Client: A phenylalanine on one of the target's helices meets both CDR2 and CDR3 of my nanobody. The target is a prolamin-like domain-containing protein from Citrus: MLNPMNSHFRRRQLTSIFYKKCTKKMTSDCSENIFVYMFDDVEVNRTCCLELVQMGEACHFALVENVFSSPVYKANANSGLLRSRNLWNQCAILADEYD

The starting nanobody is: QVQLVESGGGLVQTGGSLRLSCAASGRTLSTFSVGWFRQAPGKEREFVSSISGISSTTFYANSVKGRFTISRDNAKNTVYLQMNSLKAEDTAVYYCAAANPFIIGLTDAEDVDYWGQGTQVTVSS

Backbone model:
Amino acid sequence: MLNPMNSHFRRRQLTSIFYKKCTKKMTSDCSENIFVYMFDDVEVNRTCCLELVQMGEACHFALVENVFSSPVYKANANSGLLRSRNLWNQCAILADEYD
Amino acid sequence: QVQLVESGGGLVQTGGSLRLSCAASGRTLSTFSVGWFRQAPGKEREFVSSISGISSTTFYANSVKGRFTISRDNAKNTVYLQMNSLKAEDTAVYYCAAANPFIIGLTDAEDVDYWGQGTQVTVSS
């Protein structure tokens, strides 16, 4: 849990820092694969599932919420959020089997 | 891997026009956020314009709004920057930049995944 700051400005900067850290935890190829899955019937490959799980659930849903809260993509939020949750569950199961 | 190659730079008089191209090879960037940054001598790279992938939503720095137009041709895997009404302050090296699609409005150089080599634009009075 982030230590609460004394102002809205500090909280927004910490959120921006967290988001930027999340964008660096996956390769660009897997970021694209996962992003397109939220909009289309594409397969997310095993390597990208493992990258997703290694990045972690907190980062995954932070990135997804940023996308679907934006004016650019908010129209797709219902379908996209559901697909994103399903993807996490599928990839988490795959990662457990791998060990 | 991914290479971004800019072209279209050169010397132009104030009020003139140039069209920059950024051609990508190694992968299709149709879903990526792609844009342009510029760097004048002694200054940091600054955001100029970007276009989001799936939605093709455009973003512009205030200093170029109304003069520059960004566009994308996915069939050619190329992004263009049409620069009209050029001013001396537009003189800079222009860099093509691409970021994964989770970066919706590419405006921060720290979010860039791939950089081009740059093309010089010089606006003389």

How do they fit together?

Consultant: The complexes are models, so every structure and binding outcome is computed rather than measured. Numbering runs sequentially along each chain, without an antibody scheme. That phenylalanine is target F35, contacted by binder I54, P101 and F102. Binder I104 lies against target V67, V72 and Y73, while binder R27 forms salt bridges with target D29 and E32.

Client: What does I54->N + S55->T + F102->G + D111->E do?

Consultant: It is predicted to weaken binding greatly. The variant has no reliable placement, so its contacts are unknown. Glycine removes the ring that lay against target F35, M38, L63 and V67, a plausible cost, though no mutation is isolated here.

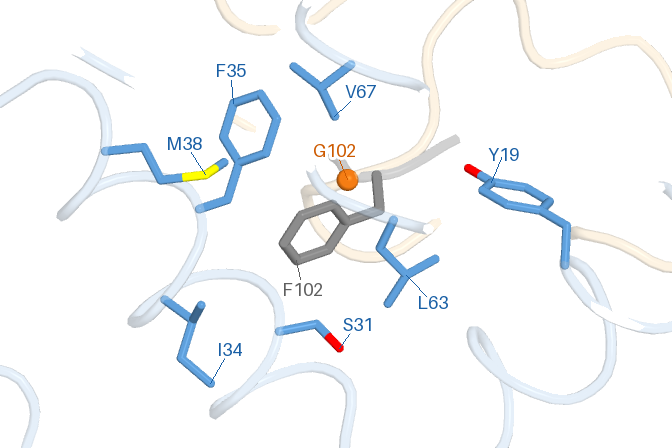
F102->G laid onto the earlier pose near target F35, L63 and V67, with the old side chain gray, the new orange and target residues blue. Only one of the repeated predictions is pictured each time, with dashes for its possible hydrogen bonds; the description keeps to bonds found in a majority of the models.

Client: And N100->S?

Consultant: This is predicted to strengthen binding, and it becomes the best design so far. Asparagine rested on target S31; serine meets T23 instead. Binder F102 also switches its backbone hydrogen bond from target Y19 to N66. The smaller residue may let CDR3 settle more comfortably.

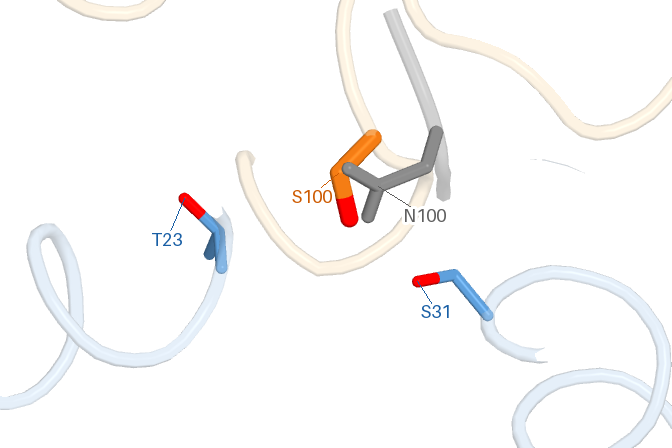
N100->S beside target T23 and S31.

Client: Keeping that serine, what about F102->T?

Consultant: Predicted binding is far weaker, and no dependable pose emerges. A short, polar threonine probably cannot cover the hydrophobic surface formed by target F35, M38, L63 and V67.

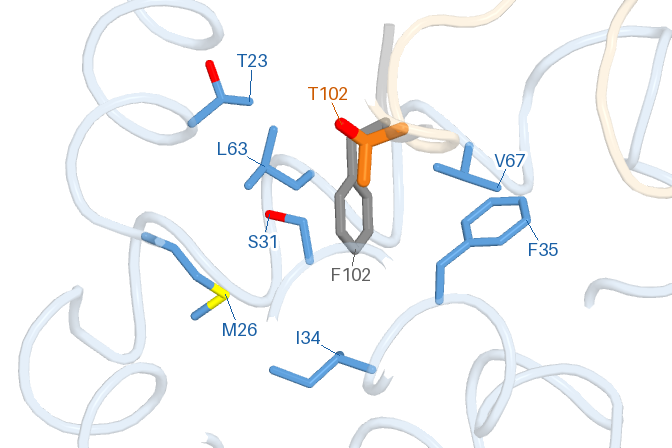
F102->T with target F35, L63 and V67.

Client: What about F102->I?

Consultant: It too is predicted to weaken binding sharply. Isoleucine touches target T23, S31 and L63 but loses F35, M38 and V67. Hydrophobicity alone seems insufficient without the ring's reach and flat face.

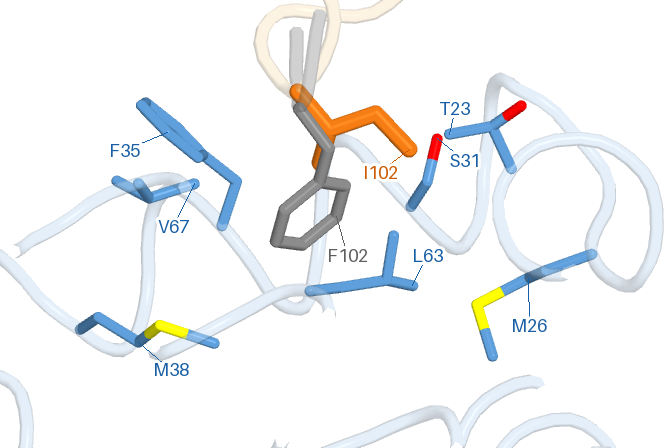
F102->I among target S31, F35, M38, L63 and V67.

Client: How does S100->R fare?

Consultant: It is predicted to weaken binding. Arginine adds hydrogen bonds to the backbone of target T23 and M26, but binder F32 leaves target S28, and binder S55 loses its backbone hydrogen bond to target Y73. Accommodating the long side chain may cost more than it returns.

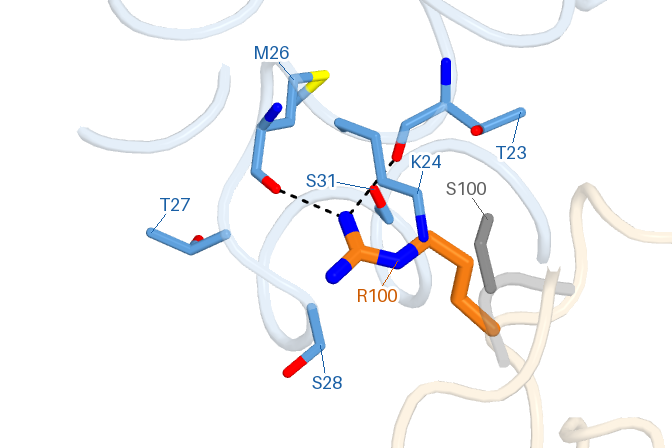
S100->R near target T23 and M26.

Client: And S55->E + P101->L + F102->L + I103->V?

Consultant: Binding is expected to weaken greatly, with no trustworthy pose to inspect. Binder P101 and F102 both lay against target S31 and F35. Losing the aromatic ring again is a likely contributor, but the other mutations may matter too.

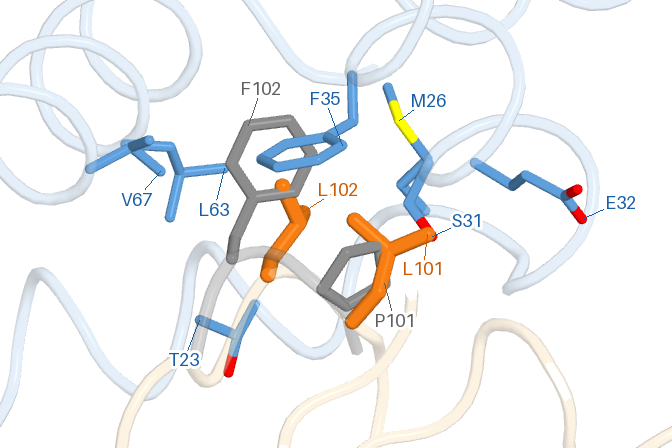
F102->L and P101->L with target S31, F35 and L63.

Client: What happens with I54->R?

Consultant: The prediction is stronger binding, so R54 joins S100 in the best design so far. Arginine keeps isoleucine's contacts with target F35 and F39, reaches Y73 and forms a salt bridge with D40. Its hydrocarbon stem apparently suits the aromatic patch while its charged tip finds the neighbouring acid.

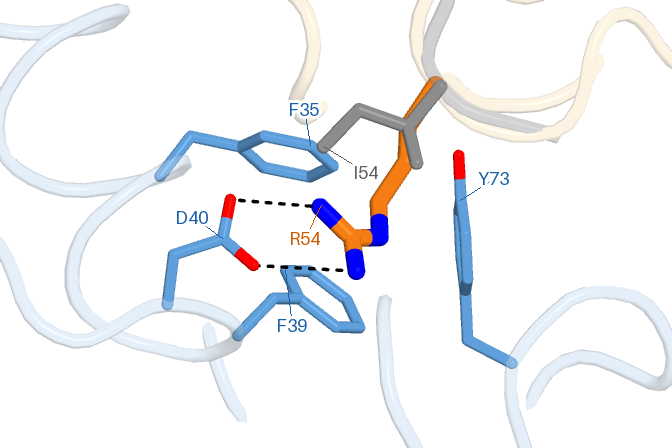
I54->R with target F35, F39, D40 and Y73.

Client: What does I104->G do on that background?

Consultant: It is predicted to weaken binding severely. Isoleucine sat against target V72 and Y73, which glycine only grazes, and binder S55 also loses its hold on Y73. Glycine probably leaves this patch uncovered and loosens the loop.

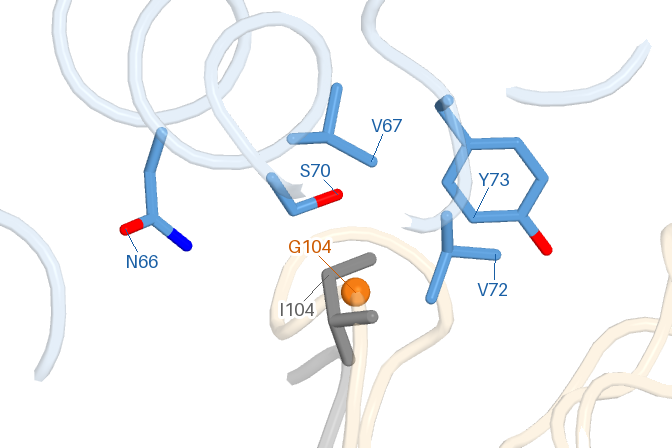
I104->G near target V67, S70, V72 and Y73.

Client: And F32->I + S55->I + S100->V + I103->T?

Consultant: Much weaker binding is predicted. Previously, binder F32 met target S28 and E32, binder S55 met target Y73, and the other two met target T23. The variant cannot be placed reliably, so contacts cannot tell us which mutation is responsible.

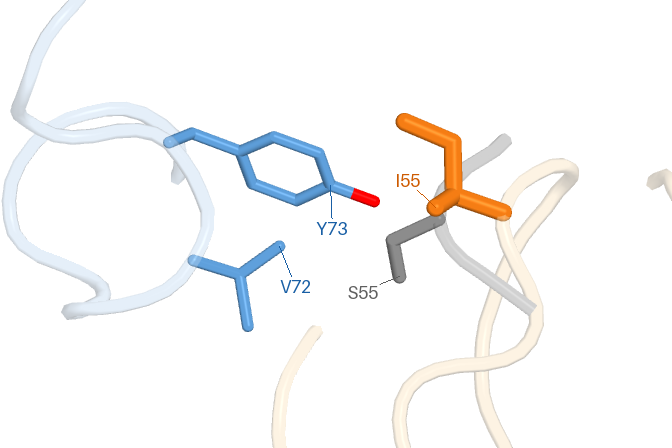
S55->I beside target V72 and Y73.

Client: How about L29->F + R54->I + I103->N + I104->V?

Consultant: Together they are predicted to weaken binding greatly. Reverting position 54 removes the salt bridge to target D40, and binder N103 loses target T23. Binder F29 only brushes target E32, while binder V104 fits against target V67, S70, V72 and Y73. The lost bridge probably contributes, given the earlier I54->R result.

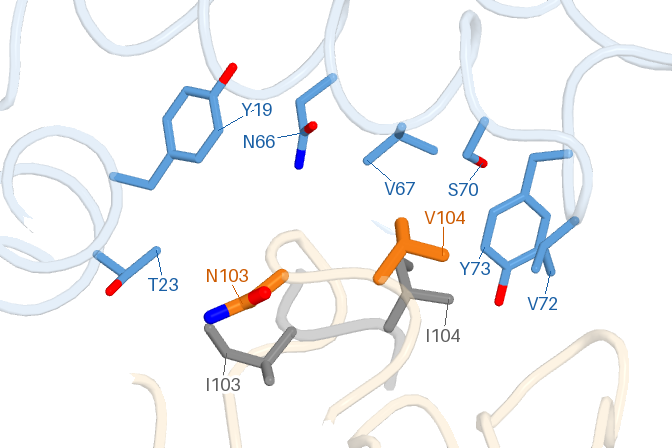
I104->V and I103->N with target T23, N66, V67 and Y73.

Client: What about T57->S?

Consultant: Predicted binding is essentially unchanged, and T57 stays. Either residue touches target V72, suggesting that threonine's extra methyl group matters little.

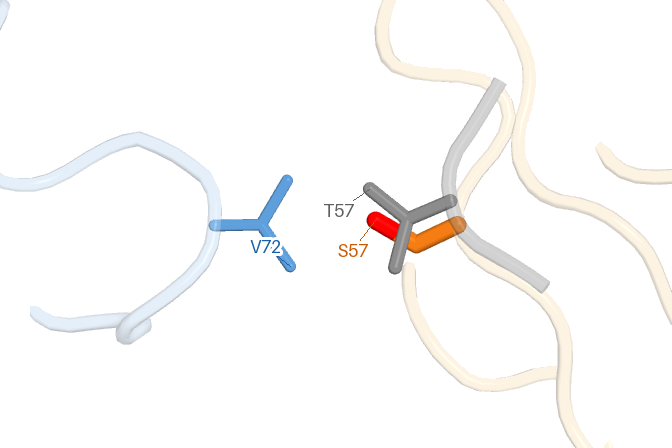
T57->S next to target V72.

Client: And P101->L?

Consultant: That is predicted to weaken binding substantially. Leucine keeps target F35 and trades S31 for E32, but binder R27 and T31 lose their polar bonds to that glutamate. Proline's compact, rigid ring may shape CDR3 while leaving room for CDR1.

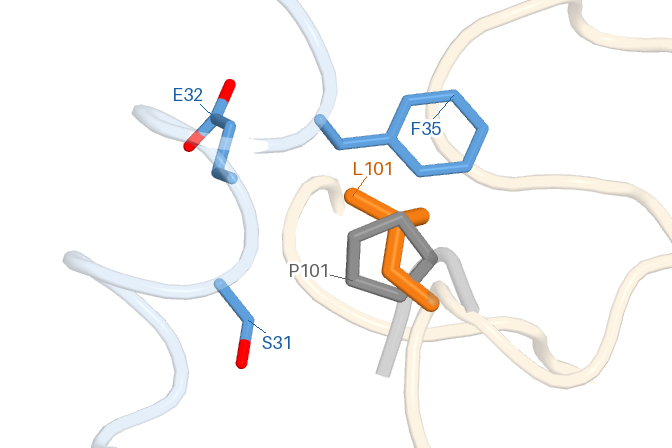
P101->L with target S31, E32 and F35.

Client: What does V34->M + S52->T + I104->V + V112->A give?

Consultant: This variant is predicted to strengthen binding, and all four mutations enter the best design so far. Binder V104 adds target V67 and S70 to V72 and Y73. Binder M34 has no lasting contact, and T52 only skims the target. Binder A112 retains a backbone hydrogen bond to target K24, which now also bonds to the backbone of binder E110 and D111. No single mutation can take the credit, and I104->V also appeared in a losing combination.

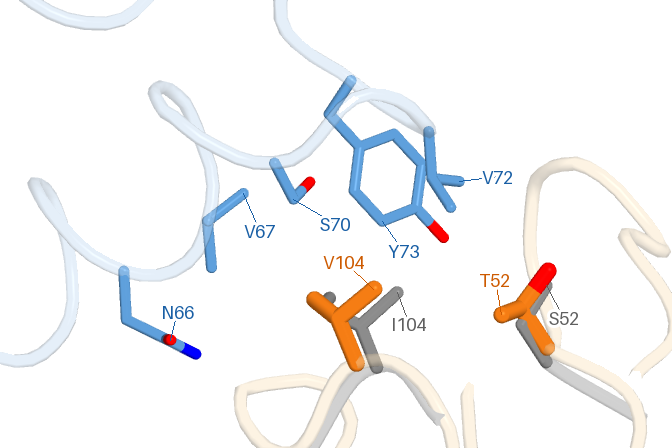
I104->V and S52->T near target V67, S70, V72 and Y73.

Client: From there, what about R27->L?

Consultant: A large weakening of binding is predicted. Leucine cannot replace the salt bridges to target D29 and E32 and finds no stable contact. The pose shifts, and binder D108 loses target K20, so the arginine may help orient the whole nanobody.

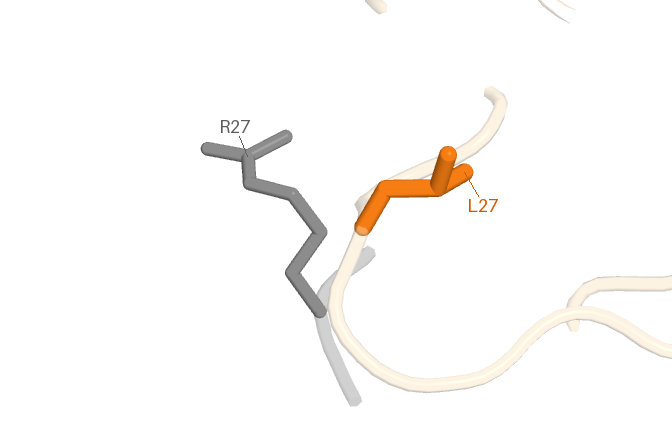
R27->L with the old binder laid onto the new pose and no target residue close enough to draw.

Client: And F59->V + V104->W + D108->Y + D111->V?

Consultant: These are predicted to weaken binding markedly. Replacing the aspartates removes their salt bridges to target K20. Tryptophan gains target P71 but loses V67, and binder V59 loses a faint contact with target V72. Lost charge pairing and excess bulk are both plausible causes.

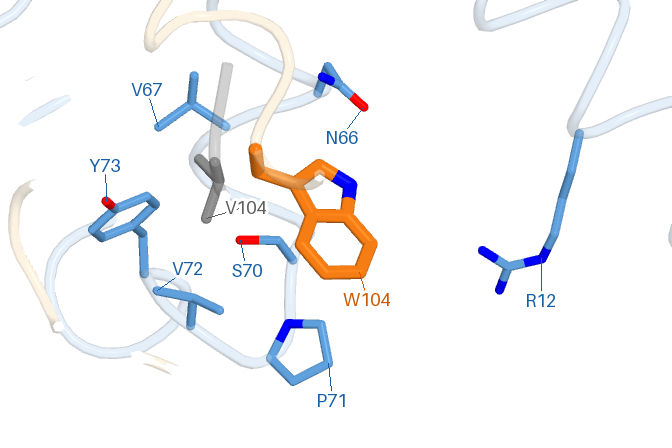
V104->W with target V67, S70, P71, V72 and Y73.

Client: How does R54->W compare?

Consultant: Modelled binding weakens. Tryptophan keeps target F35, F39 and Y73 and adds V36, but gives up the salt bridge to D40. Charge pairing appears more valuable here than extra hydrophobic surface.

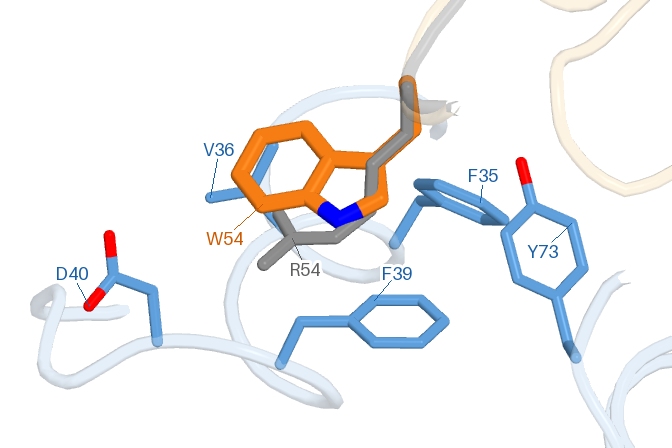
R54->W among target F35, V36, F39, D40 and Y73.

Client: What about S100->M?

Consultant: It is predicted to weaken binding greatly. Methionine contacts target S28 and S31 instead of T23, while binder I103 loses target T23 and binder D108 loses target K20. As with arginine, a long side chain here seems to disturb contacts elsewhere.

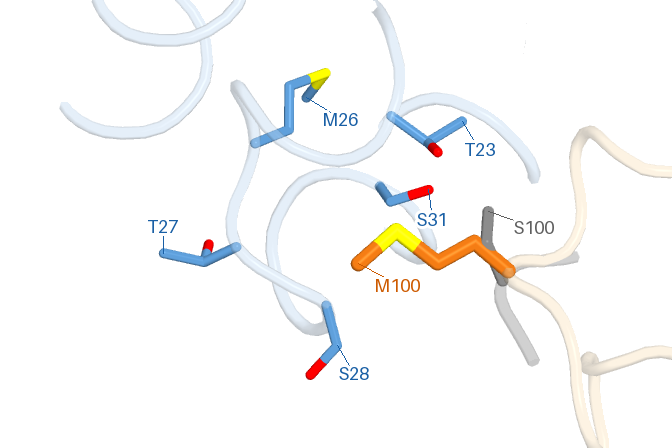
S100->M near target T23, S28 and S31.

Client: Which design is best overall?

Consultant: The one carrying V34->M + S52->T + I54->R + N100->S + I104->V + V112->A. It is predicted to bind far more strongly than the start, with a confidently modelled interface. Its sequence is: QVQLVESGGGLVQTGGSLRLSCAASGRTLSTFSMGWFRQAPGKEREFVSSITGRSSTTFYANSVKGRFTISRDNAKNTVYLQMNSLKAEDTAVYYCAAASPFIVGLTDAEDADYWGQGTQVTVSS

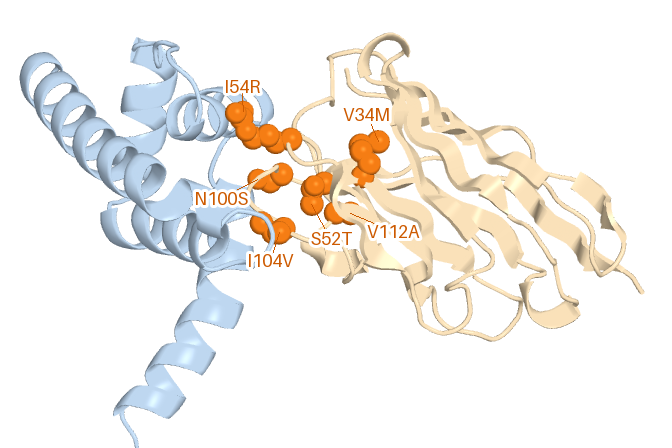
The final complex, with the target pale blue, the binder pale orange and side chains that differ from the start as orange spheres.

Client: So what does this target want from a binder?

Consultant: The predictions favor a hydrophobic centre ringed by matching charges. At the centre, binder F102 supplies an aromatic ring for target I34, F35, L63 and V67, supported by proline at 101 and a small serine at 100. Binder position 104 suits valine or isoleucine against target V72 and Y73.

Around that centre, they favor binder R27 for target D29 and E32, and binder R54 for target D40 and its aromatic neighbours. Acidic residues at binder 108, 111 and 113 pair with target K20 and K24. Position 57 tolerates serine or threonine.

They argue against replacing binder F102 or P101, putting long side chains at 100, cutting 104 down to glycine, or trading either arginine for a hydrophobic residue.